Engineer: Which surface of the target does this binder cover? The target is 3-methylmercaptopropionyl-CoA ligase, or perhaps one domain of it, and the binder is a nanobody. Both are numbered sequentially along the chains shown, not by an antibody scheme.

Target: MINASGFKVWPREVEECLYEHPAVREAAVVGAPDPYRGETVLAYVSCKPGAQVDEAALTAHCRAALAVYKCPRHIHIVDELPKTATGKIQRHALRNALRTGPNT

Starting nanobody: QVQLVETGGGLVQAGGSLRLSCATSGFLVRDYGMGWYRQAPGKERELVASILRYGSTDYADSVKGRFTISRDNAKNTISLEMNSLKPDDTAVYYCNIARRGRGEPDNWGQGTQVTVSS

Folding the sequences together gives this model.
């Protein structure tokens, strides 16, 4: 659960919305620290082989399907999501990438 | 149990038109986003058209204005109307369903050949 300015956002609801796009192979939604909201909604998406979709198209889809406060602030399109040895998506690795990037 | 069957391919002259159809079973097309992909010999598969659950559509730049994706909920099919065809559109065309979640398999049809001659 992500707490954005007191609004509760469930990552699975946002992930299911992202999965509605046929270009999407995998989606993971995480909360990132935000000085004004406590947390903000971030998404990571990998595409099926040979598929391309831009962030704007996915964002527009989310805005049509979700309440505004649930929509990801950013959607990062990546080659592969990090996974455990058993194949579970490592959400801590996604949060840590943000902390070690230019914004952290 | 999910099945996707593409039909409507064939040989057509440049400037011509074709309509592809994807018959589906094991799910309702109204509940999923769906897309048409194509693969030319020696090239990677490419997404050319998509239609989302609420009806929003998107197209690759190479086909915008020429191709139209549509959905028929009563027949449980999606279609691709292809106009002003070019030799570069020659490929096997596949329909594909959006995954409902990470645990869902990625489902593809067998494809239908489209050949555009000059």

Analyst: It covers a patch built from several segments. One helix offers Glu16, Tyr19 and Glu20, and the loop after it offers His21 to Val24, leading into a strand with Arg25 and Glu26. Beside these lie the loop from Lys48 to Ala51, a helix with His61, Ala64 and Ala65, and a loop around Gly87 to Ile89. The patch is therefore mixed: acidic and basic spots, exposed backbone, and small greasy areas.

Structures and outcomes here are all computed, not measured: plausible predictions from a structural model that nobody has verified.

Engineer: How does the starting nanobody sit on that patch?

Analyst: In the model, CDR2 lies over the first helix and loop. Its Ser50 packs on Pro22, Leu52 on His21 and His61, and Tyr54 on Ala65, while Arg53 forms a salt bridge with Glu20. In CDR3, Ala98 packs on Glu20 and Pro22, Arg99 hydrogen-bonds to the backbone of Arg25, and Arg102 forms a salt bridge with Glu26. Asp106 pairs with Lys48. Framework residues Tyr37 and Leu47 reach Pro22 and the Gly50 loop. This is the first baseline.

Engineer: The first round is Leu52Phe + Asp58Leu, both in the CDR2 region. What happens?

Analyst: Computed binding goes down, so the baseline stays. Leu52 packs on His21 and His61, while Asp58 only grazes Ala57. The model finds no dependable placement for the variant, so its new contacts can't be read. Phenylalanine's extra bulk may fit poorly between the histidines, but the pair can't be separated.

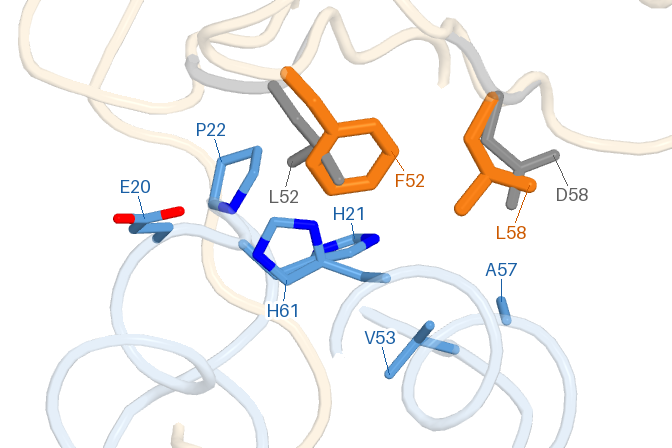
Close-up of Leu52Phe + Asp58Leu laid onto the earlier design's pose, with old side chains gray, new ones orange, and target residues including His21, Ala57 and His61 blue. The close-ups each come from a single predicted structure, whose polar contacts are dashed; a bond that most other predictions lack is treated as absent in the text.

Engineer: Next is a single substitution in CDR2, Ser50Met. Does a longer, greasier side chain help?

Analyst: No, it is disfavored by the calculation, and serine stays. Ser50 is a small residue resting on Pro22. The methionine version has no reliable pose; a likely reason for the drop is that the larger side chain crowds this spot.

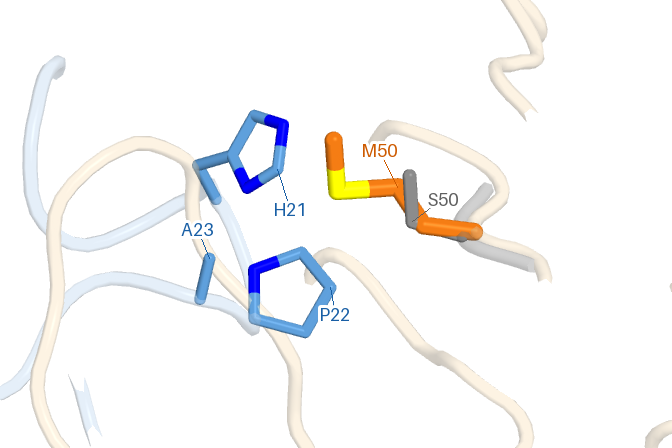
Close-up of Ser50Met laid onto the earlier design's pose, with target residues His21, Pro22 and Ala23.

Engineer: And Ser50Arg + Arg53His, which puts arginine at 50 and removes it from 53?

Analyst: Computed binding goes down again, and neither change is kept. The baseline has Ser50 on Pro22 and Arg53 paired with Glu20. Histidine is mostly uncharged at neutral pH, so it is probably a weaker partner for Glu20. The model doesn't settle on a pose, and the blame can't be divided.

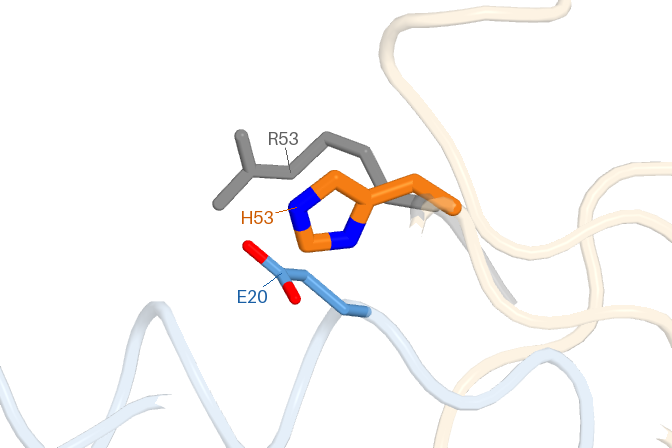
Close-up of Arg53His laid onto the earlier design's pose, with target residue Glu20.

Engineer: This round moves to CDR1 and CDR3: Tyr32Arg + Arg99Leu. What does the prediction say?

Analyst: The pair is favored by the calculation and becomes the new baseline. Residue 32 has no steady target contact before or after. At 99, arginine's hydrogen bond to the Arg25 backbone disappears, and leucine packs on Arg25 and Lys48 instead. These contacts don't show why the exchange pays, or which substitution matters.

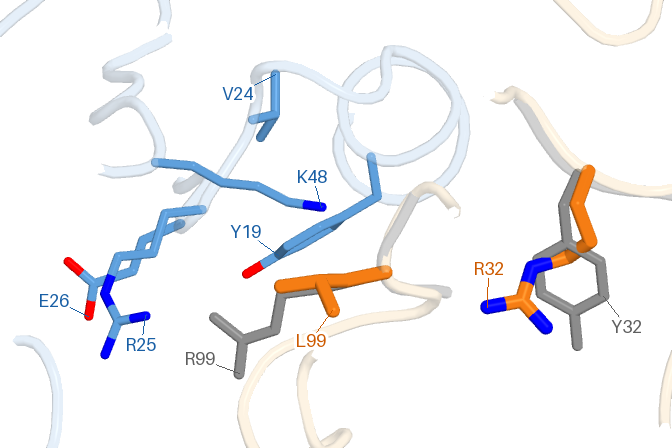
Close-up of Arg99Leu and Tyr32Arg, with target residues including Tyr19, Arg25 and Lys48.

Engineer: From that baseline, the next round is Leu52Val + Leu99Lys. Is either worth keeping?

Analyst: Not as a pair: computed binding goes down. Leu52 packs on the two histidines and Leu99 on Arg25 and Lys48, but the variant's own contacts are too uncertain to describe. Valine is smaller than leucine and may fill the space at 52 less well. Lysine's share of the result stays unknown.

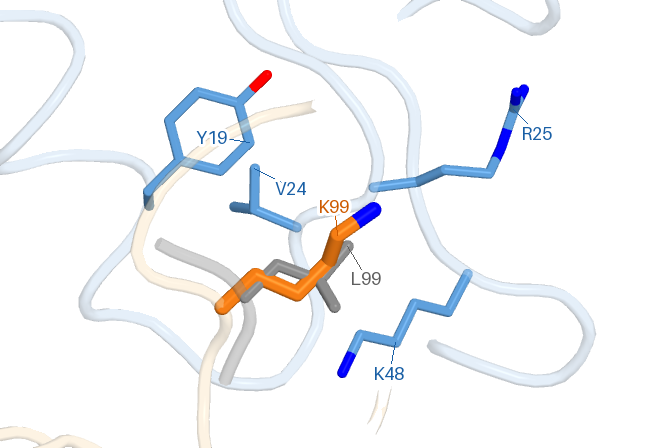
Close-up of Leu99Lys, with target residues Tyr19, Val24, Arg25 and Lys48.

Engineer: What about Tyr54Ser + Leu99Val, which trims a side chain in each of two loops?

Analyst: Computed binding is essentially unchanged, so the baseline remains. Tyr54 gives up its packing on Ala65, and Ser54 finds no steady partner. Val99 packs on Tyr19 rather than on Arg25 and Lys48. Perhaps neither original contact counts for much, although a gain at one position could hide a loss at the other.

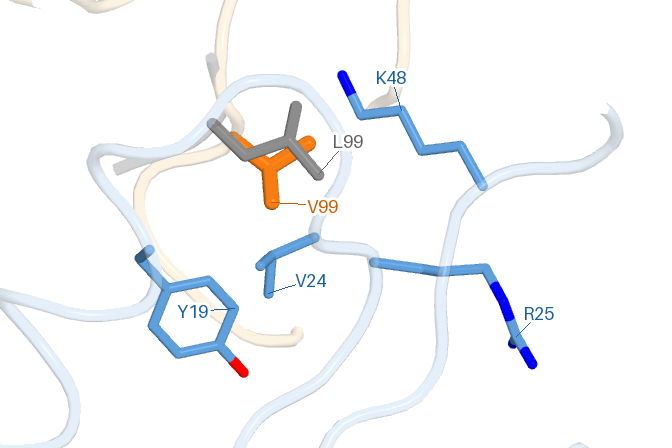
Close-up of Leu99Val, with target residues Tyr19, Val24, Arg25 and Lys48.

Engineer: Back in CDR2, Ser50Asp + Arg53Tyr is next. Can tyrosine stand in for arginine?

Analyst: The calculation strongly disfavors this pair, which is dropped. Arg53 holds Glu20 through a salt bridge, and tyrosine has no positive charge with which to replace it. That probably contributes to the large fall, but Ser50Asp changes at the same time and the variant's pose is unclear.

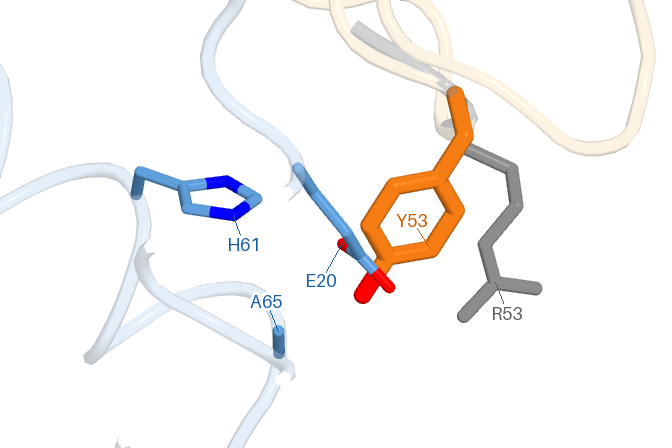
Close-up of Arg53Tyr laid onto the earlier design's pose, with target residues Glu20, His61 and Ala65.

Engineer: Then Ser50Gly + Leu52His: a smaller residue at 50 and a polar ring at 52?

Analyst: Computed binding goes down by a wide margin, and the baseline holds. Before the change, Ser50 touches Pro22 and Leu52 packs on His21 and His61. Histidine is more polar than leucine and may suit that packing less. No trustworthy pose shows what replaces it, and glycine may share the cost.

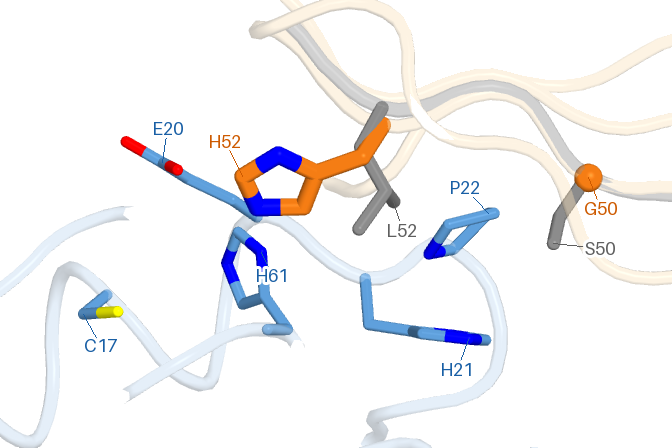
Close-up of Leu52His and Ser50Gly laid onto the earlier design's pose, with target residues including His21, Pro22 and His61.

Engineer: The following round is Tyr54Pro + Arg102Lys. Does lysine do arginine's job at 102?

Analyst: The prediction barely moves, so neither substitution is adopted. Pro54 loses the touch on Ala65. Lys102 keeps a backbone hydrogen bond to Tyr19, a side-chain hydrogen bond to the Gly87 backbone, and packing on Ile89, but loses the salt bridge with Glu26. That salt bridge may add little overall, with the usual caution about a pair.

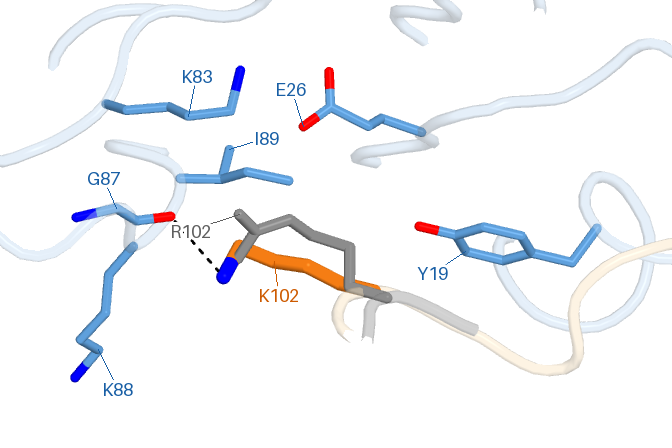
Close-up of Arg102Lys, with target residues including Tyr19, Glu26, Gly87 and Ile89.

Engineer: Now two CDR3 substitutions together, Ala98Asn + Arg102Tyr. How do they fare?

Analyst: Computed binding goes up, and both are carried forward. Ala98 only packs on Glu20 and Pro22, whereas the Asn98 side chain hydrogen-bonds to the backbone of Tyr19, His21 and Val24. Asparagine's polar amide suits exposed backbone, a plausible source of the gain. Tyr102 shows no steady target contact in this model, so its part is unclear.

Other contacts shift too. Glu46 reaches Gly50, Leu47 reaches Pro22 and Arg100 packs on Tyr19, while Tyr37 leaves Ala51 and residues 96 and 97 lose their hydrogen bonds to Lys48.

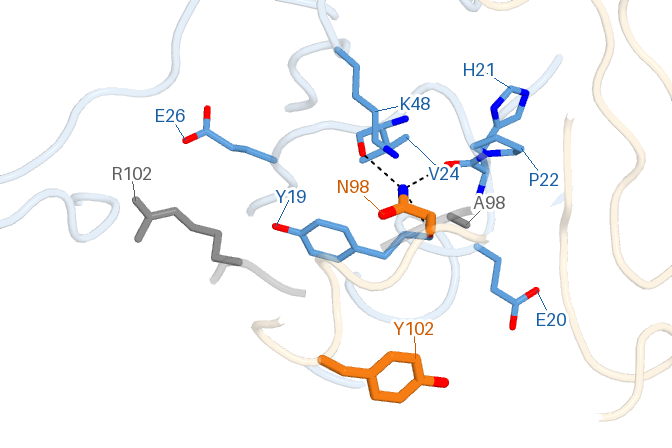
Close-up of Ala98Asn and Arg102Tyr, with target residues including Tyr19, His21, Val24 and Glu26.

Engineer: With that as the baseline, what do Gly33Asp + Gly101Asp do, one in CDR1 and one in CDR3?

Analyst: They are heavily disfavored by the calculation, and both glycines stay. Gly33 lies lightly against Glu20 and Pro22, and Gly101 against Tyr19. An aspartate at 33 would bring negative charge near Glu20, so repulsion is a reasonable suspicion. The variant has no clear pose, and the two effects can't be split.

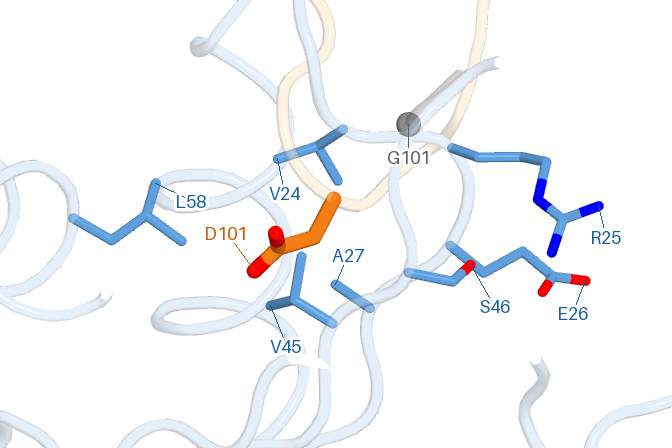
Close-up of Gly101Asp laid onto the earlier design's pose, with target residues including Val24, Arg25 and Glu26.

Engineer: Arg100Gln comes alone, also in CDR3. Is the charge needed there?

Analyst: Computed binding goes down, so arginine is retained. Arg100 packs on Tyr19 and Arg25; Gln100 keeps only Tyr19, and Glu46 also lets go of Gly50. The lost packing may explain the drop, but this round doesn't show that the charge itself matters.

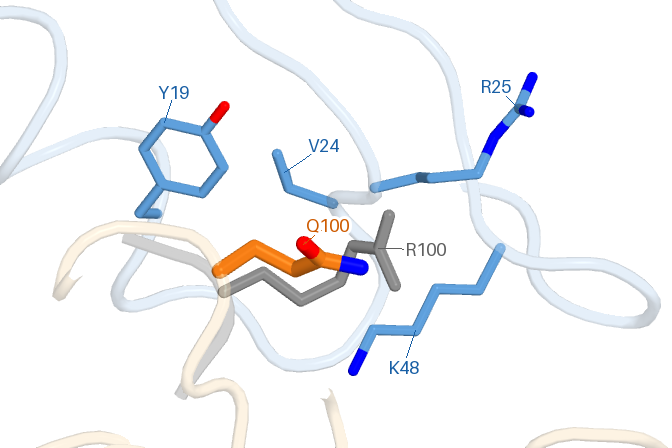
Close-up of Arg100Gln, with target residues Tyr19, Val24, Arg25 and Lys48.

Engineer: Leu52Gln is also a single substitution. What does it say about position 52?

Analyst: It is strongly disfavored, and Leu52 stays. Leucine packs on His21 and His61; glutamine is similar in length but polar, which probably suits that packing less. Its actual contacts remain unresolved.

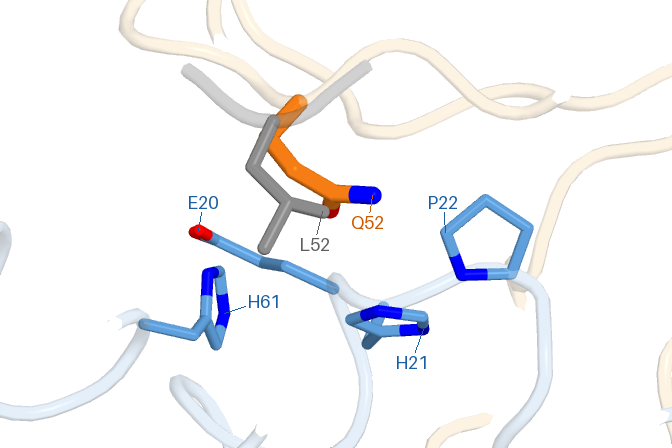
Close-up of Leu52Gln, with target residues Glu20, His21, Pro22 and His61.

Engineer: What if Leu52Tyr + Asn98Ser are made together?

Analyst: Computed binding goes down sharply, and the baseline is unchanged. The round disturbs both Leu52's packing on the histidines and Asn98's hydrogen bonds to the backbone of Tyr19, His21 and Val24. Serine is shorter than asparagine and may not keep those bonds. Without a firm pose, neither substitution can be singled out.

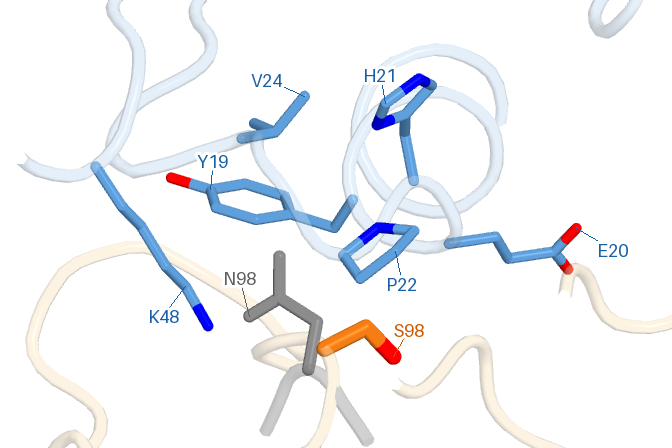
Close-up of Asn98Ser, with target residues including Tyr19, His21, Val24 and Lys48.

Engineer: Asn98Ile isolates that CDR3 position. Could a greasy side chain work there?

Analyst: The calculation says no, by a large margin, and asparagine remains. Isoleucine's side chain can't form hydrogen bonds, so it can't replace those Asn98 makes to the backbone of the three target residues. That is the likeliest reason, though the variant's pose is uncertain.

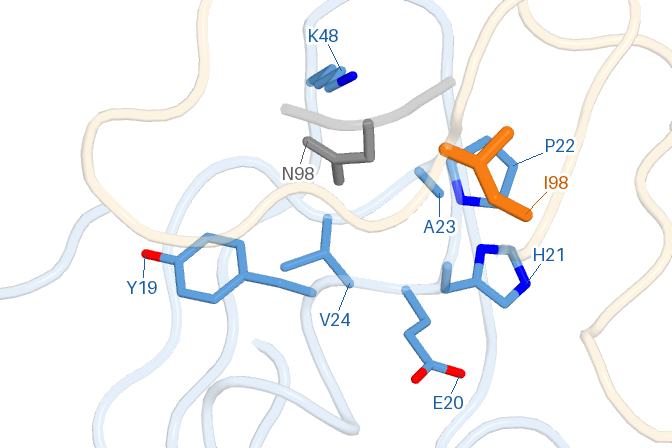
Close-up of Asn98Ile laid onto the earlier design's pose, with target residues including Tyr19, His21 and Val24.

Engineer: Next come Tyr54Val + Arg100Leu, two more hydrophobic choices. Any movement?

Analyst: Practically none, and the baseline is kept. Val54 still packs on Ala64 and Ala65, as Tyr54 does here. Leu100 still packs on Tyr19 and Arg25 and adds Lys48. Keeping these contacts fits the level result. Elsewhere, Arg53 gains packing on Glu20 and Asn96 a hydrogen bond to Lys48, while Glu46 loses Gly50.

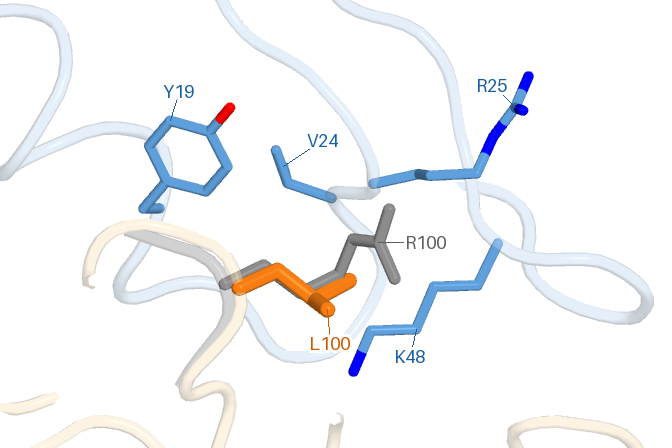
Close-up of Arg100Leu, with target residues Tyr19, Val24, Arg25 and Lys48.

Engineer: Arg53Lys keeps a positive charge opposite Glu20. Is that enough?

Analyst: It isn't: computed binding goes down steeply, and arginine stays. The salt bridge is gone, and Lys53 just brushes Glu20. Arginine's larger charged group probably holds this glutamate better. Asn96 gains a hydrogen bond to Lys48, but packing is lost between Glu46 and Gly50, Leu47 and Pro22, and Arg100 and Arg25.

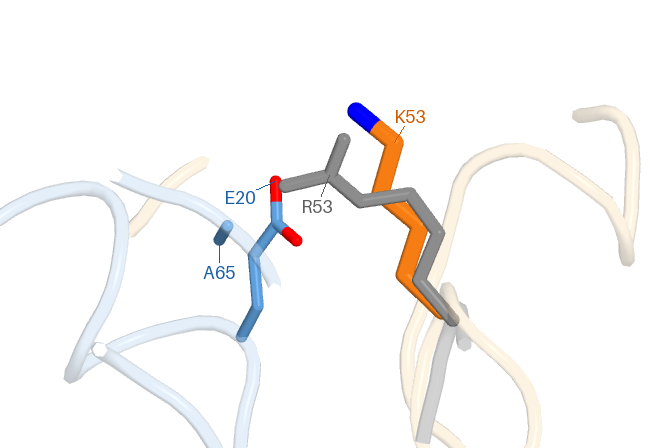
Close-up of Arg53Lys, with target residues Glu20 and Ala65.

Engineer: Leu52Ile preserves both size and greasiness. Does it pass?

Analyst: It is also strongly disfavored, so leucine stays. Since the two side chains are equally large and both hydrophobic, the difference probably lies in shape: isoleucine branches closer to the backbone. How it would meet His21 and His61 can't be read from the model.

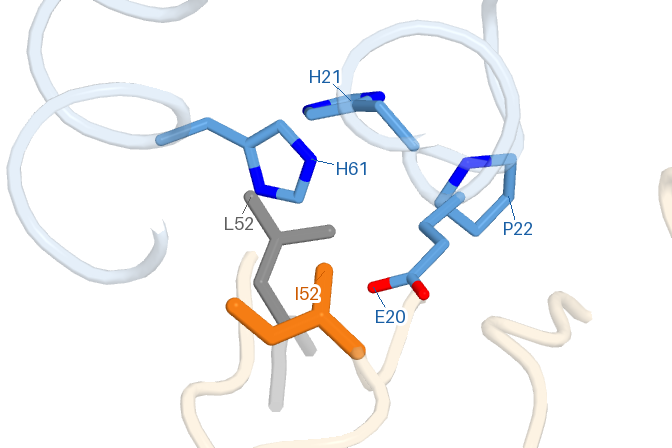
Close-up of Leu52Ile, with target residues Glu20, His21, Pro22 and His61.

Engineer: And Leu99Lys, this time alone and on the current baseline?

Analyst: Computed binding goes up, and Lys99 is adopted. Leu99 has no steady target contact in this baseline; Lys99 packs on Tyr19, and its side chain hydrogen-bonds to the Arg25 backbone. Those new contacts offer a plausible reason for the gain.

Tyr37 also regains Ala51, and Asn96 and Asn98 each gain a hydrogen bond to Lys48. Arg100 gives up its packing on Tyr19 and Arg25.

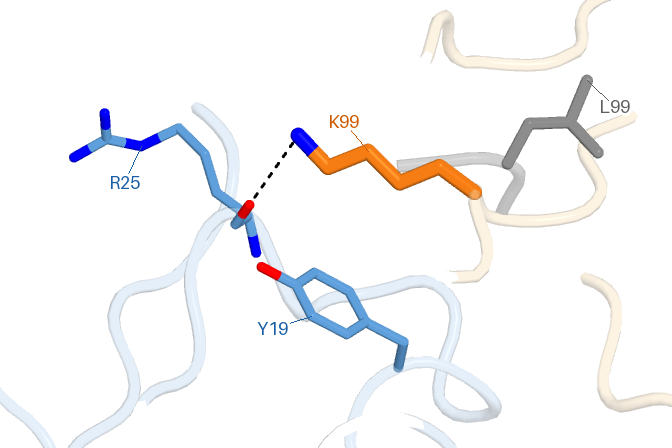
Close-up of Leu99Lys, with target residues Tyr19 and Arg25.

Engineer: Which design is best overall, and how does it differ from the start?

Analyst: It is this latest baseline, carrying Tyr32Arg, Ala98Asn, Arg99Lys and Arg102Tyr relative to the starting nanobody. Its computed binding is far better than the start's, and the model is confident of its interface.

Best design: QVQLVETGGGLVQAGGSLRLSCATSGFLVRDRGMGWYRQAPGKERELVASILRYGSTDYADSVKGRFTISRDNAKNTISLEMNSLKPDDTAVYYCNINKRGYGEPDNWGQGTQVTVSS

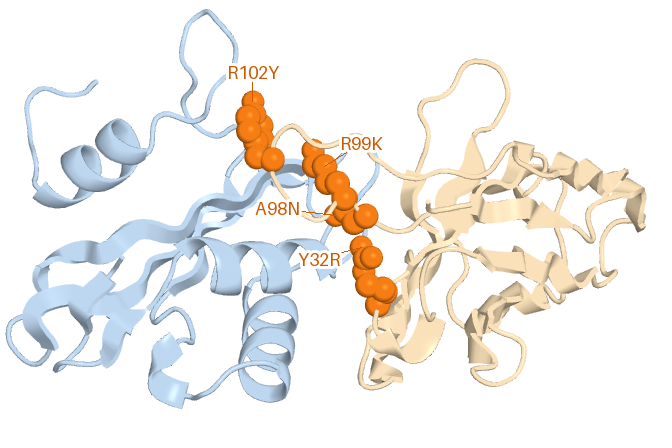
The whole complex, with the target pale blue, the binder pale orange, and the side chains that differ from the start shown as orange spheres.

Engineer: What, then, does this target want from a binder?

Analyst: The predictions favor leucine at 52, packed on His21 and His61. Glutamine and isoleucine each fail alone, and phenylalanine, valine, histidine and tyrosine fail in pairs. At 53 they favor arginine against Glu20: lysine alone is much worse, and histidine and tyrosine do badly in company. Position 50, beside Pro22, seems to want serine. Methionine alone is worse, while arginine, aspartate and glycine were tried only alongside other changes.

In CDR3, position 98 calls for a side chain that can hydrogen-bond to the exposed backbone of Tyr19, His21 and Val24. Asparagine fits that role, and isoleucine is a poor choice. Lysine at 99 is favored in the final setting, reaching Tyr19 and the Arg25 backbone; its earlier failure came with Leu52Val and on a different baseline.

Some positions look more forgiving. Serine, proline and valine at 54 leave the prediction level, though always in pairs. At 100, glutamine is worse, while leucine is tolerated alongside Tyr54Val; in the best design, Arg100 forms a salt bridge with Glu16. Position 102 accepts lysine or tyrosine in paired rounds, and Tyr102 finally settles against Glu26, Lys83, Gly87 and Ile89.

Tyr37, Leu47, Asn96 and Asp106 also make contacts in the best model, but no round tests them, so keeping them is simply the cautious choice. The main things to avoid are reshaping Leu52, weakening Arg53's hold on Glu20, and putting a purely greasy side chain at 98. Adding aspartates at Gly33 and Gly101 together is also strongly disfavored.